# Designing a nanobody against an ArnR1-like winged helix protein

The target was an ArnR1-like winged helix-turn-helix domain-containing protein from an unclassified Methanothrix.

Target sequence: MSLKRDKLDIICEILQRCVDGATKTSIVYKVNLNFRTVNPYLDLLMARGFLEMVPGSVKFYKTSPKGMKLLDELRSINADLKEIAESELVP

Starting nanobody, numbered sequentially along the chain: QVQLVESGGALVQPGGSLRLSCAASGFTIRNSWLRWYRQAPGKEREWVAGMSKDGGIKSYEDSVKGRFTISRDDARNTVYLQMNSLKPEDTAVYYCNVQGDGNYWGQGTQVTVSS

Modelled complex:
């Protein structure tokens, strides 16, 4: 089962893990996904230019400048919502 | 030798259409992520459209949705961008990008939309 919130959390976590570069295996392990479920996220993020693949002996995904901007925006939104939820909804 | 060559850029009137082509040689576009970018004078290059490796996902920048279509012909080793209902703000150099085992860029093709 997939919720919009779950998908946004997964996207944010993938972008964060790839800031300094990450292999597909590392992403799967660190984001608690499996190889079947990670592929659609990677394909989308690559197609939109949020991720790049770094050439070399070991190929890994790296968050692009465009992806860094998205990550910063997601972090800012999440921080604001967390503050509102914890400060204003606490009985 | 590895090469991406864009073509099809032209001067067109607002409301017109163009099809851009991006022909790859020396490598295959099969199993690659395909992207189009554009850069207007004095602006940073921006992503316009992209396609996943298997072609199952096509994504577009909001300002071109419904007007632009990315496609691929693996047999001809060519990426396309169909551009309809062109507007003056679409004026830019359009770049093709193919990423698979390598990361390849074309030289760009000029699209000018002006009356």
């Amino acid at each position: 089962m997939s919720l919009k919130r779950d998908k946004l959390d997964i996207i944010c976590e993938i972008l964060q893990r790839c800031v300094d570069g990450a292999t597909k295996t590392s992403i799967v392990y660190k984001v608690n996904l499996n190889f079947r479920t990670v592929n659609p996220y990677l394909d989308l993020l690559m197609a939109r230019g949020f991720l790049e693949m770094v050439p070399g002996s070991v190929k890994f995904y790296k968050t692009s400048p465009k992806g860094m901007k998205l990550l910063d925006e997601l972090r800012s939104i999440n921080a604001d919502l967390k503050e509102i939820a914890e400060s204003e909804l606490v009985p | 030798q590895v090469q991406l060559v864009e073509s099809g850029g032209a001067l067109v009137q607002p409301g017109g259409s163009l099809r851009l082509s991006c022909a790859a040689s020396g490598f295959t576009i099969r199993n690659s992520w395909l992207r189009w970018y554009r850069q207007a004078p004095g602006k940073e290059r921006e992503w316009v459209a992209g396609m996943s490796k298997d072609g199952g996902i096509k994504s577009y920048e909001d300002s071109v949705k419904g007007r632009f279509t990315i496609s691929r012909d693996d047999a001809r080793n060519t990426v396309y961008l169909q551009m309809n209902s062109l507007k003056p703000e679409d004026t830019a150099v359009y770049y093709c990008n193919v990423q698979g085992d390598g990361n390849y860029w074309g030289q760009g093709t000029q699209v000018t939309v002006s009356s």

Nothing was measured in a lab: every structure and every effect came from a computer prediction of the interface.

## The CDR loops along the target helix and strands

The first design carried G50S/D101G. Gly50, in the binder's CDR2, had only grazed target Ala47, while Asp101 in CDR3 had formed a salt bridge with Lys59 in a target loop. Computed binding went down sharply, and the starting sequence remained the working design. The variant could not be placed reliably on the target. Losing the charge pair may have hurt, as may adding a side chain next to the target helix.

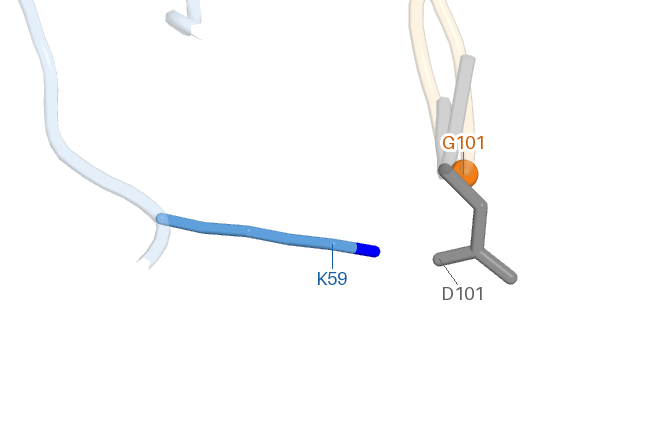
D101G near target Lys59, overlaid on the earlier pose, with the old side chain gray, the new one orange and target residues blue. In every panel, a dashed line is a polar contact in that particular model; a bond that most other predictions lack is treated as absent in the text.

S52D/I57L changed two CDR2 residues facing that helix: Ser52 had rested against target Asp43, and Ile57 against target Leu44. Predicted affinity fell steeply, and the pair was dropped. No dependable complex emerged. A plausible cause was Asp52, which would have put a larger, negatively charged side chain beside the target's own carboxylate.

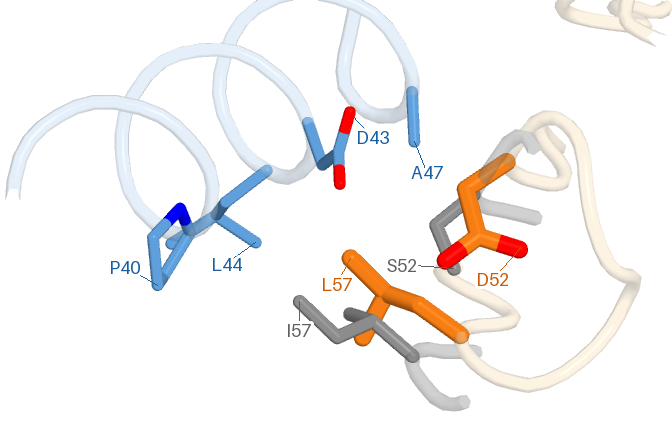
S52D/I57L with target Pro40, Asp43, Leu44 and Ala47.

Next came W33R/Q99V. Trp33 in CDR1 had hydrogen-bonded to target Asp43 and lain against Met46, Met53 and Tyr61. Gln99 in CDR3 had touched target Met46, Glu52 and Met53, with a hydrogen bond to the Met53 backbone. The predicted effect was strongly negative, leaving no trustworthy binding mode. Both changes probably disturbed the cover over the two methionines, since arginine lacks the broad indole ring and valine is shorter than glutamine and has no amide.

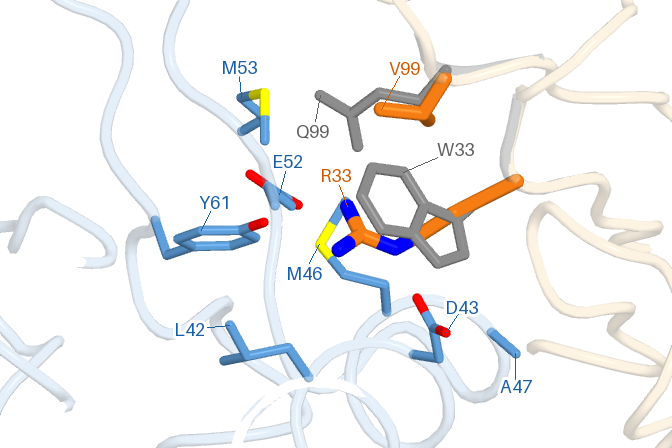
W33R/Q99V on the earlier pose, with target Asp43, Met46, Glu52, Met53 and Tyr61.

W33D/R35P replaced the same tryptophan together with Arg35, also in CDR1, which had hydrogen-bonded to the backbone of target Met46 and Leu51 and leaned on Gly49. This design was expected to be a much weaker binder, and its position on the target was uncertain. Aspartate is a poor partner for methionines or another acid, while proline cannot donate hydrogen bonds and may have distorted the binder's strand.

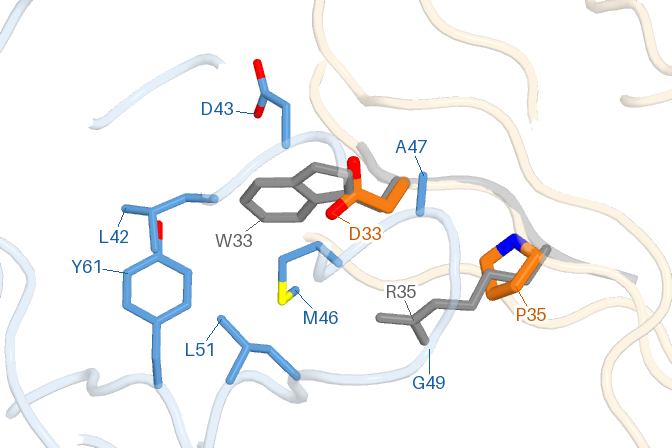
W33D/R35P on the earlier pose, with target Asp43, Met46, Gly49 and Leu51.

## Around target Leu44 and Met46

In I57L/G102D, the binder's Ile57 had been in contact with target Leu44, whereas Gly102 in CDR3 had no consistent partner. Computed binding went up, and this became the working design. Leu57 still met target Leu44, and Asp102 just reached target Pro55. Binder Asp101 now also pressed against target Lys59, although Arg35 lost its contact with target Gly49 and Gln99 its contact with target Glu52. Leucine may have fitted its hydrophobic neighbour better, or replacing a flexible glycine may have steadied CDR3.

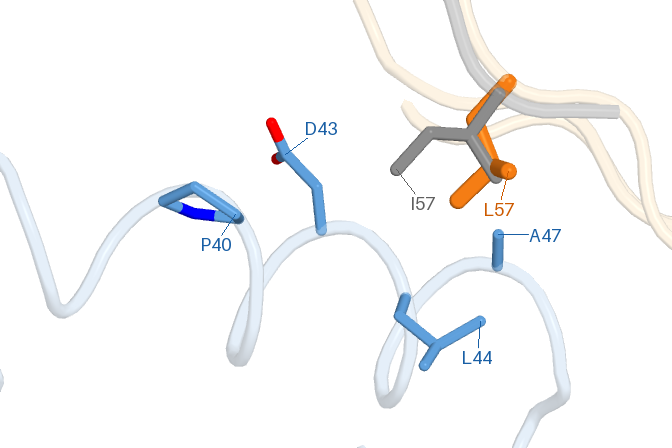
I57L with target Pro40, Asp43, Leu44 and Ala47.

R35Q/L57I altered the arginine that bonded to the backbone of target Met46 and Leu51, and restored isoleucine beside target Leu44. Predicted affinity fell far below that of the working design, with no reliable pose. Because the starting design had tolerated Ile57, suspicion rested mainly on Gln35. Being shorter and uncharged, it may have been unable to reach and hold the same backbone carbonyls.

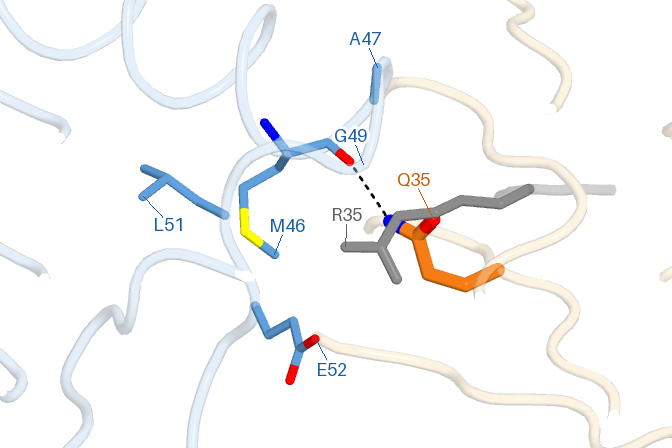
R35Q with target Met46, Ala47, Gly49, Leu51 and Glu52.

R30S/K53A/L57I/Q99F spanned all three CDRs. Arg30 had made no lasting contact, Lys53 had brushed target Asp43, and Leu57 had sat against target Leu44. Gln99 had touched target Met46 and Met53 and bonded to the latter's backbone. The predicted effect was large and negative, and the complex was too uncertain to interpret. Phenylalanine often suits methionines, but here its rigid ring may not have fitted, and it could not replace the amide's hydrogen bond. The other changes may have contributed too.

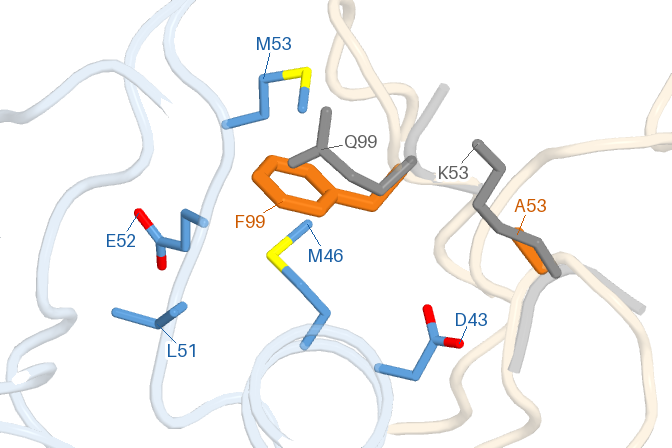
K53A/Q99F on the earlier pose, with target Asp43, Met46, Glu52 and Met53.

Another design combined R35K/S52P/L57Y/D102E. Arg35 had bonded to the target backbone, Ser52 and Leu57 had met target Asp43 and Leu44 respectively, and Asp102 had skimmed target Pro55. Computed binding went down by a wide margin. With no credible complex, several explanations stayed open. Lysine keeps arginine's charge but not its spread of hydrogen-bond donors, proline could have reshaped CDR2, and tyrosine could have crowded the helix.

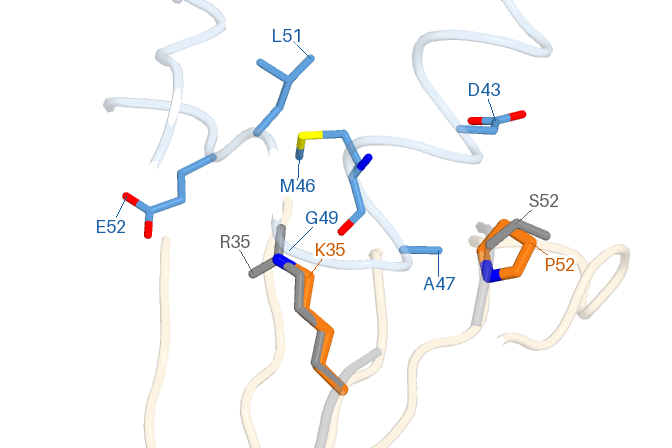
R35K/S52P on the earlier pose, with target Asp43, Met46, Gly49 and Leu51.

G50A/S52T/G100A/D102E added one carbon at each of four binder positions. Ser52 had lain against target Asp43, while Gly50, Gly100 and Asp102 had lightly touched target Ala47, Met53 and Pro55, respectively. The result was expected to be a far weaker binder and had no well-defined placement. The glycines and serine may have sat where there was little spare room, so a light contact need not have meant a gap to fill.

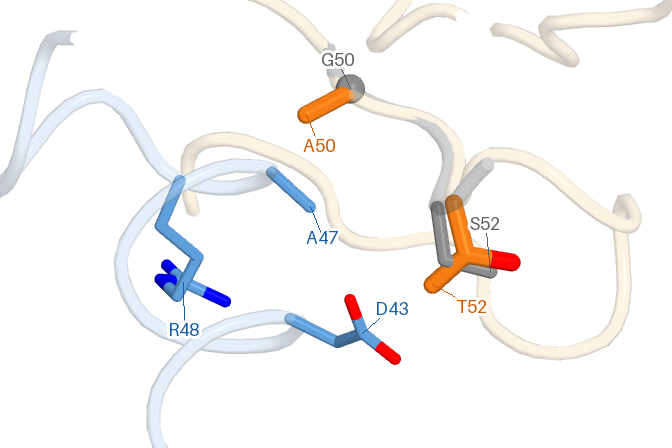
G50A/S52T on the earlier pose, with target Asp43, Ala47 and Arg48.

## CDR2 and the helix from target Asp43 to Arg48

D54H/G55R changed two CDR2 residues, neither of which had held a steady contact with the target. Predicted affinity rose, and both changes entered the working design. His54 and Arg55 each hydrogen-bonded through their own backbone to target Asp43, and His54 also rested against it. Binder Ser52 gained a hydrogen bond to the same aspartate, while Trp33 gained one to its backbone and a contact with target Ala47.

Removing a negative charge and adding a positive one probably let the loop settle around the target's acid. The new bonds from these two residues used the main chain, which suggested an effect on loop position rather than a new salt bridge. Neither change was tested alone.

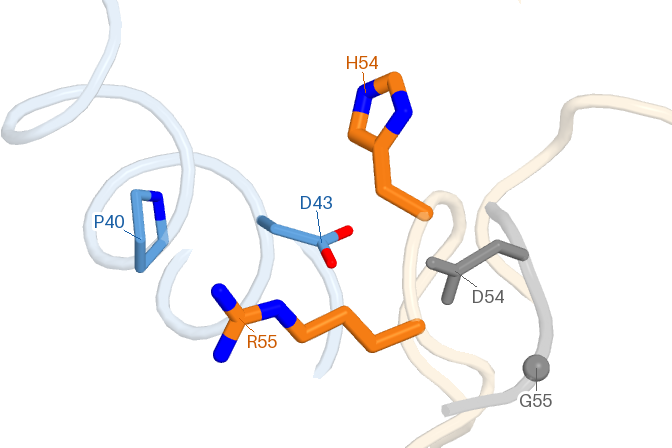
D54H/G55R with target Pro40 and Asp43.

I29V/S32K/H54Y/S59Q followed. Ile29 and Ser32 in CDR1 had no regular target partners, His54 had engaged target Asp43, and Ser59 had touched target Arg48. The predicted effect was positive, and all four changes were carried forward. Val29 and Lys32 made no steady contacts either, and Tyr54 kept those of the histidine. Gln59 lay against target Leu44 and Arg48 and hydrogen-bonded to the arginine. Its longer reach and polar tip offered the most visible explanation, though its share was not isolated.

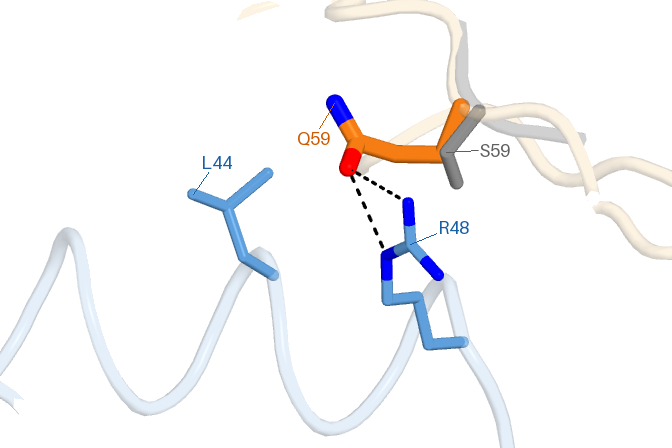
S59Q with target Leu44 and Arg48.

W33R/R35S/G50N/S52N involved both CDR1 and CDR2. By then Trp33 had been bonding to the side chain and backbone of target Asp43 and covering Met46, Ala47 and Met53. Arg35 had held the backbone of target Met46 and Leu51 and again touched Gly49. Gly50 had grazed target Ala47, and Ser52 had bonded to target Asp43. Computed binding went down heavily, and no convincing pose remained. Losing the aromatic ring and the arginine's backbone bonds together probably removed much of the interface's core.

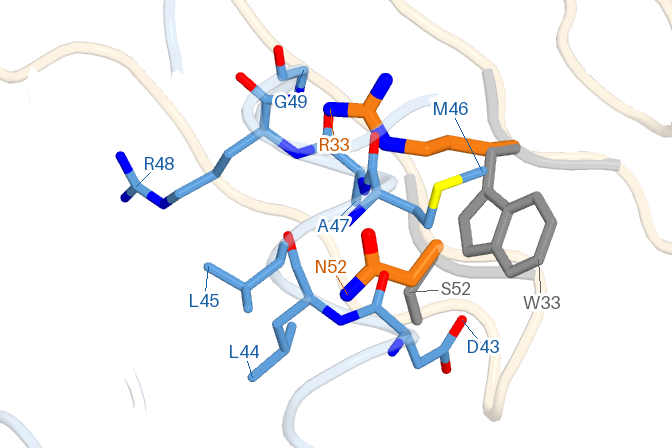
W33R/S52N on the earlier pose, with target residues Asp43 through Gly49.

In S52K/K53Y, both original binder residues had hydrogen-bonded to target Asp43, Ser52 through its hydroxyl and Lys53 through its backbone. Predicted affinity fell greatly, and the new contacts could not be established. Lysine beside aspartate looks attractive by charge, but position 52 probably lacked room for so long a side chain. The loss of a positive charge at binder position 53 may also have mattered.

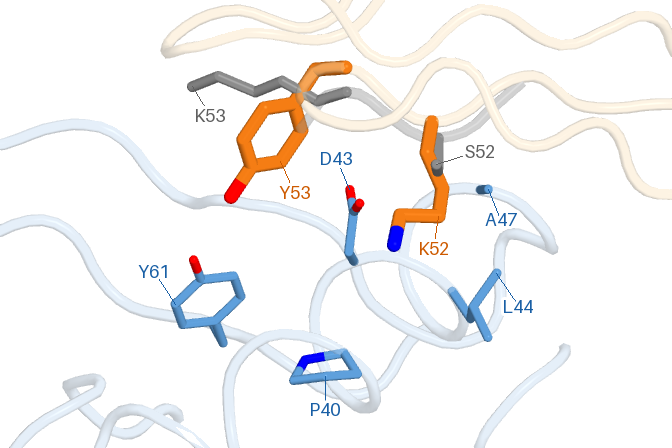
S52K/K53Y on the earlier pose, with target Pro40, Asp43, Leu44 and Tyr61.

G50S/S52E replaced the glycine near target Ala47 and the serine bonded to target Asp43. This design was expected to bind much more weakly than the working design, and it found no dependable position. Glutamate would have brought both bulk and a like charge to the aspartate, while Ser50 may have pushed against the helix.

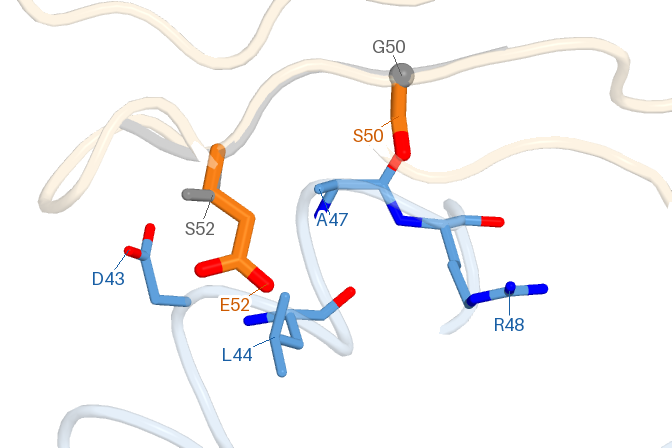
G50S/S52E on the earlier pose, with target Asp43, Leu44, Ala47 and Arg48.

W33Y/S52K/K53R/R55Y changed binder residues that had all bonded to target Asp43, Lys53 and Arg55 doing so through their backbones. Trp33 had also covered the target methionines. The predicted effect was severely negative, with no reliable model of the complex. Tyrosine at position 33, though aromatic, may not have matched the indole's shape and bonding geometry. Lys52 had already appeared in a design with a steep predicted loss, however, so the tyrosine could not be singled out.

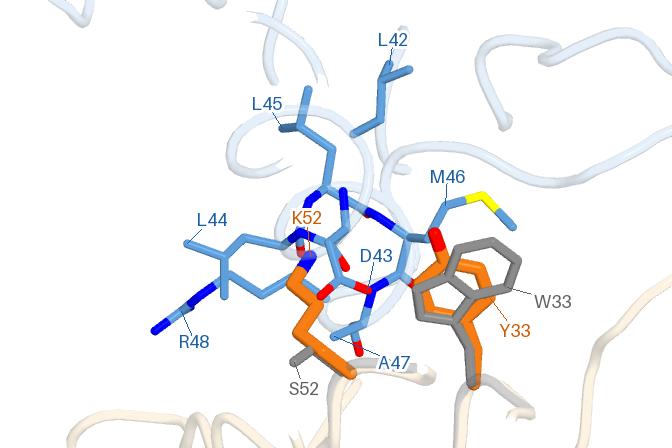
W33Y/S52K on the earlier pose, with target residues Leu42 through Arg48.

## CDR2 and CDR3, from the helix to target Glu52 and Lys59

In S52D/Y54Q/R55K/D101Y, the three CDR2 residues had been hydrogen-bonded to target Asp43, and Asp101 had formed the salt bridge with target Lys59. Computed binding went down a long way, and the binding mode was unresolved. Charge offered a likely reason at both sites: Asp52 would have faced another acid, and Tyr101 could not supply the lysine's negative partner.

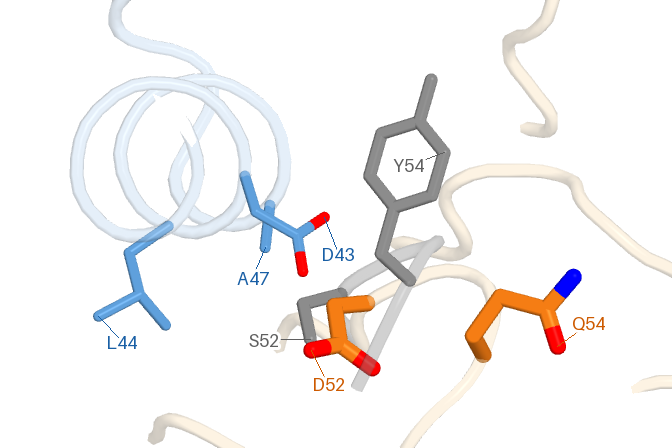
S52D/Y54Q on the earlier pose, with target Asp43, Leu44 and Ala47.

G50M/N103Y enlarged two binder residues with only glancing contacts, Gly50 at target Ala47 and Asn103 of CDR3 at target Glu52. Predicted affinity fell sharply, and the variant could not be positioned with confidence. Crowding by methionine would fit the other designs that gave position 50 a side chain. The contacts did not reveal what Tyr103 contributed.

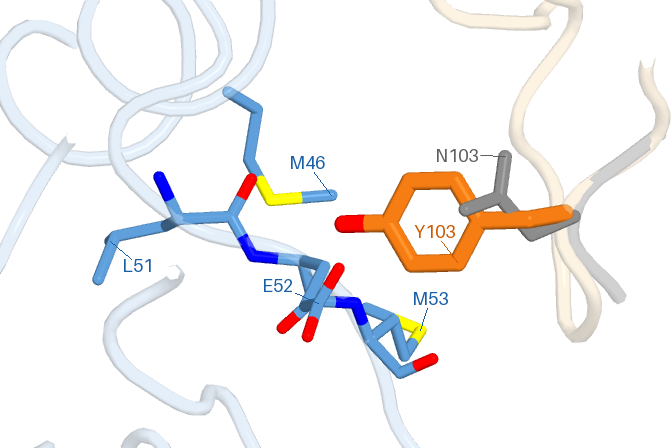
N103Y on the earlier pose, with target Met46, Leu51, Glu52 and Met53.

## The whole interface

The best design overall carried I29V/S32K/D54Y/G55R/I57L/S59Q/G102D relative to the start. It was expected to be a much stronger binder than the starting nanobody, although its interface was predicted with only moderate confidence.

Final sequence: QVQLVESGGALVQPGGSLRLSCAASGFTVRNKWLRWYRQAPGKEREWVAGMSKYRGLKQYEDSVKGRFTISRDDARNTVYLQMNSLKPEDTAVYYCNVQGDDNYWGQGTQVTVSS

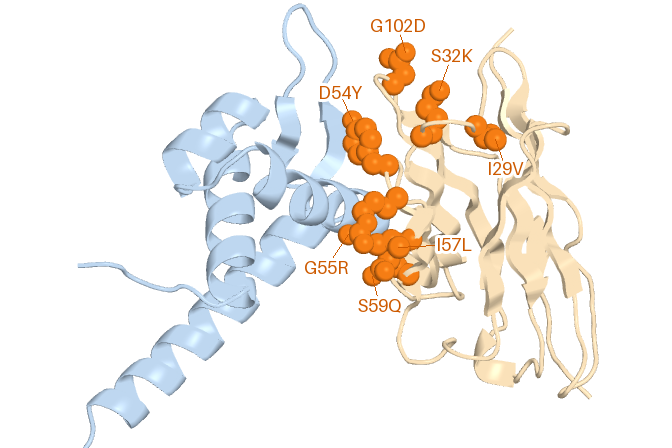
The final complex, with the target pale blue, the binder pale orange and the side chains that differ from the start as orange spheres.

The predictions favored a binder that surrounded target Asp43 with hydrogen-bond donors: the indole of Trp33, the small hydroxyl side chain of Ser52 and the backbone of residues 53 to 55, in a loop with no acid at position 54. They also favored Trp33 and Gln99 over target Met46 and Met53, with the long Arg35 reaching the backbone of target Met46 and Leu51.

Along the helix, the preferred binder had an aliphatic residue at 57 against target Leu44, glutamine at 59 bonding to target Arg48, and glycine at 50 beside target Ala47. Framework Trp47, never varied, bonded to the backbone of target Ala47 and lay against Arg48 and Lys66. In CDR3, an acidic residue at 101 paired with target Lys59.

The predictions disfavored designs that added a side chain at binder position 50, put anything larger or charged at 52, or replaced Trp33, Arg35, Gln99 or Asp101. Because changes always came in groups, these preferences were inferences. Every predicted gain left that core intact and altered the positions around it.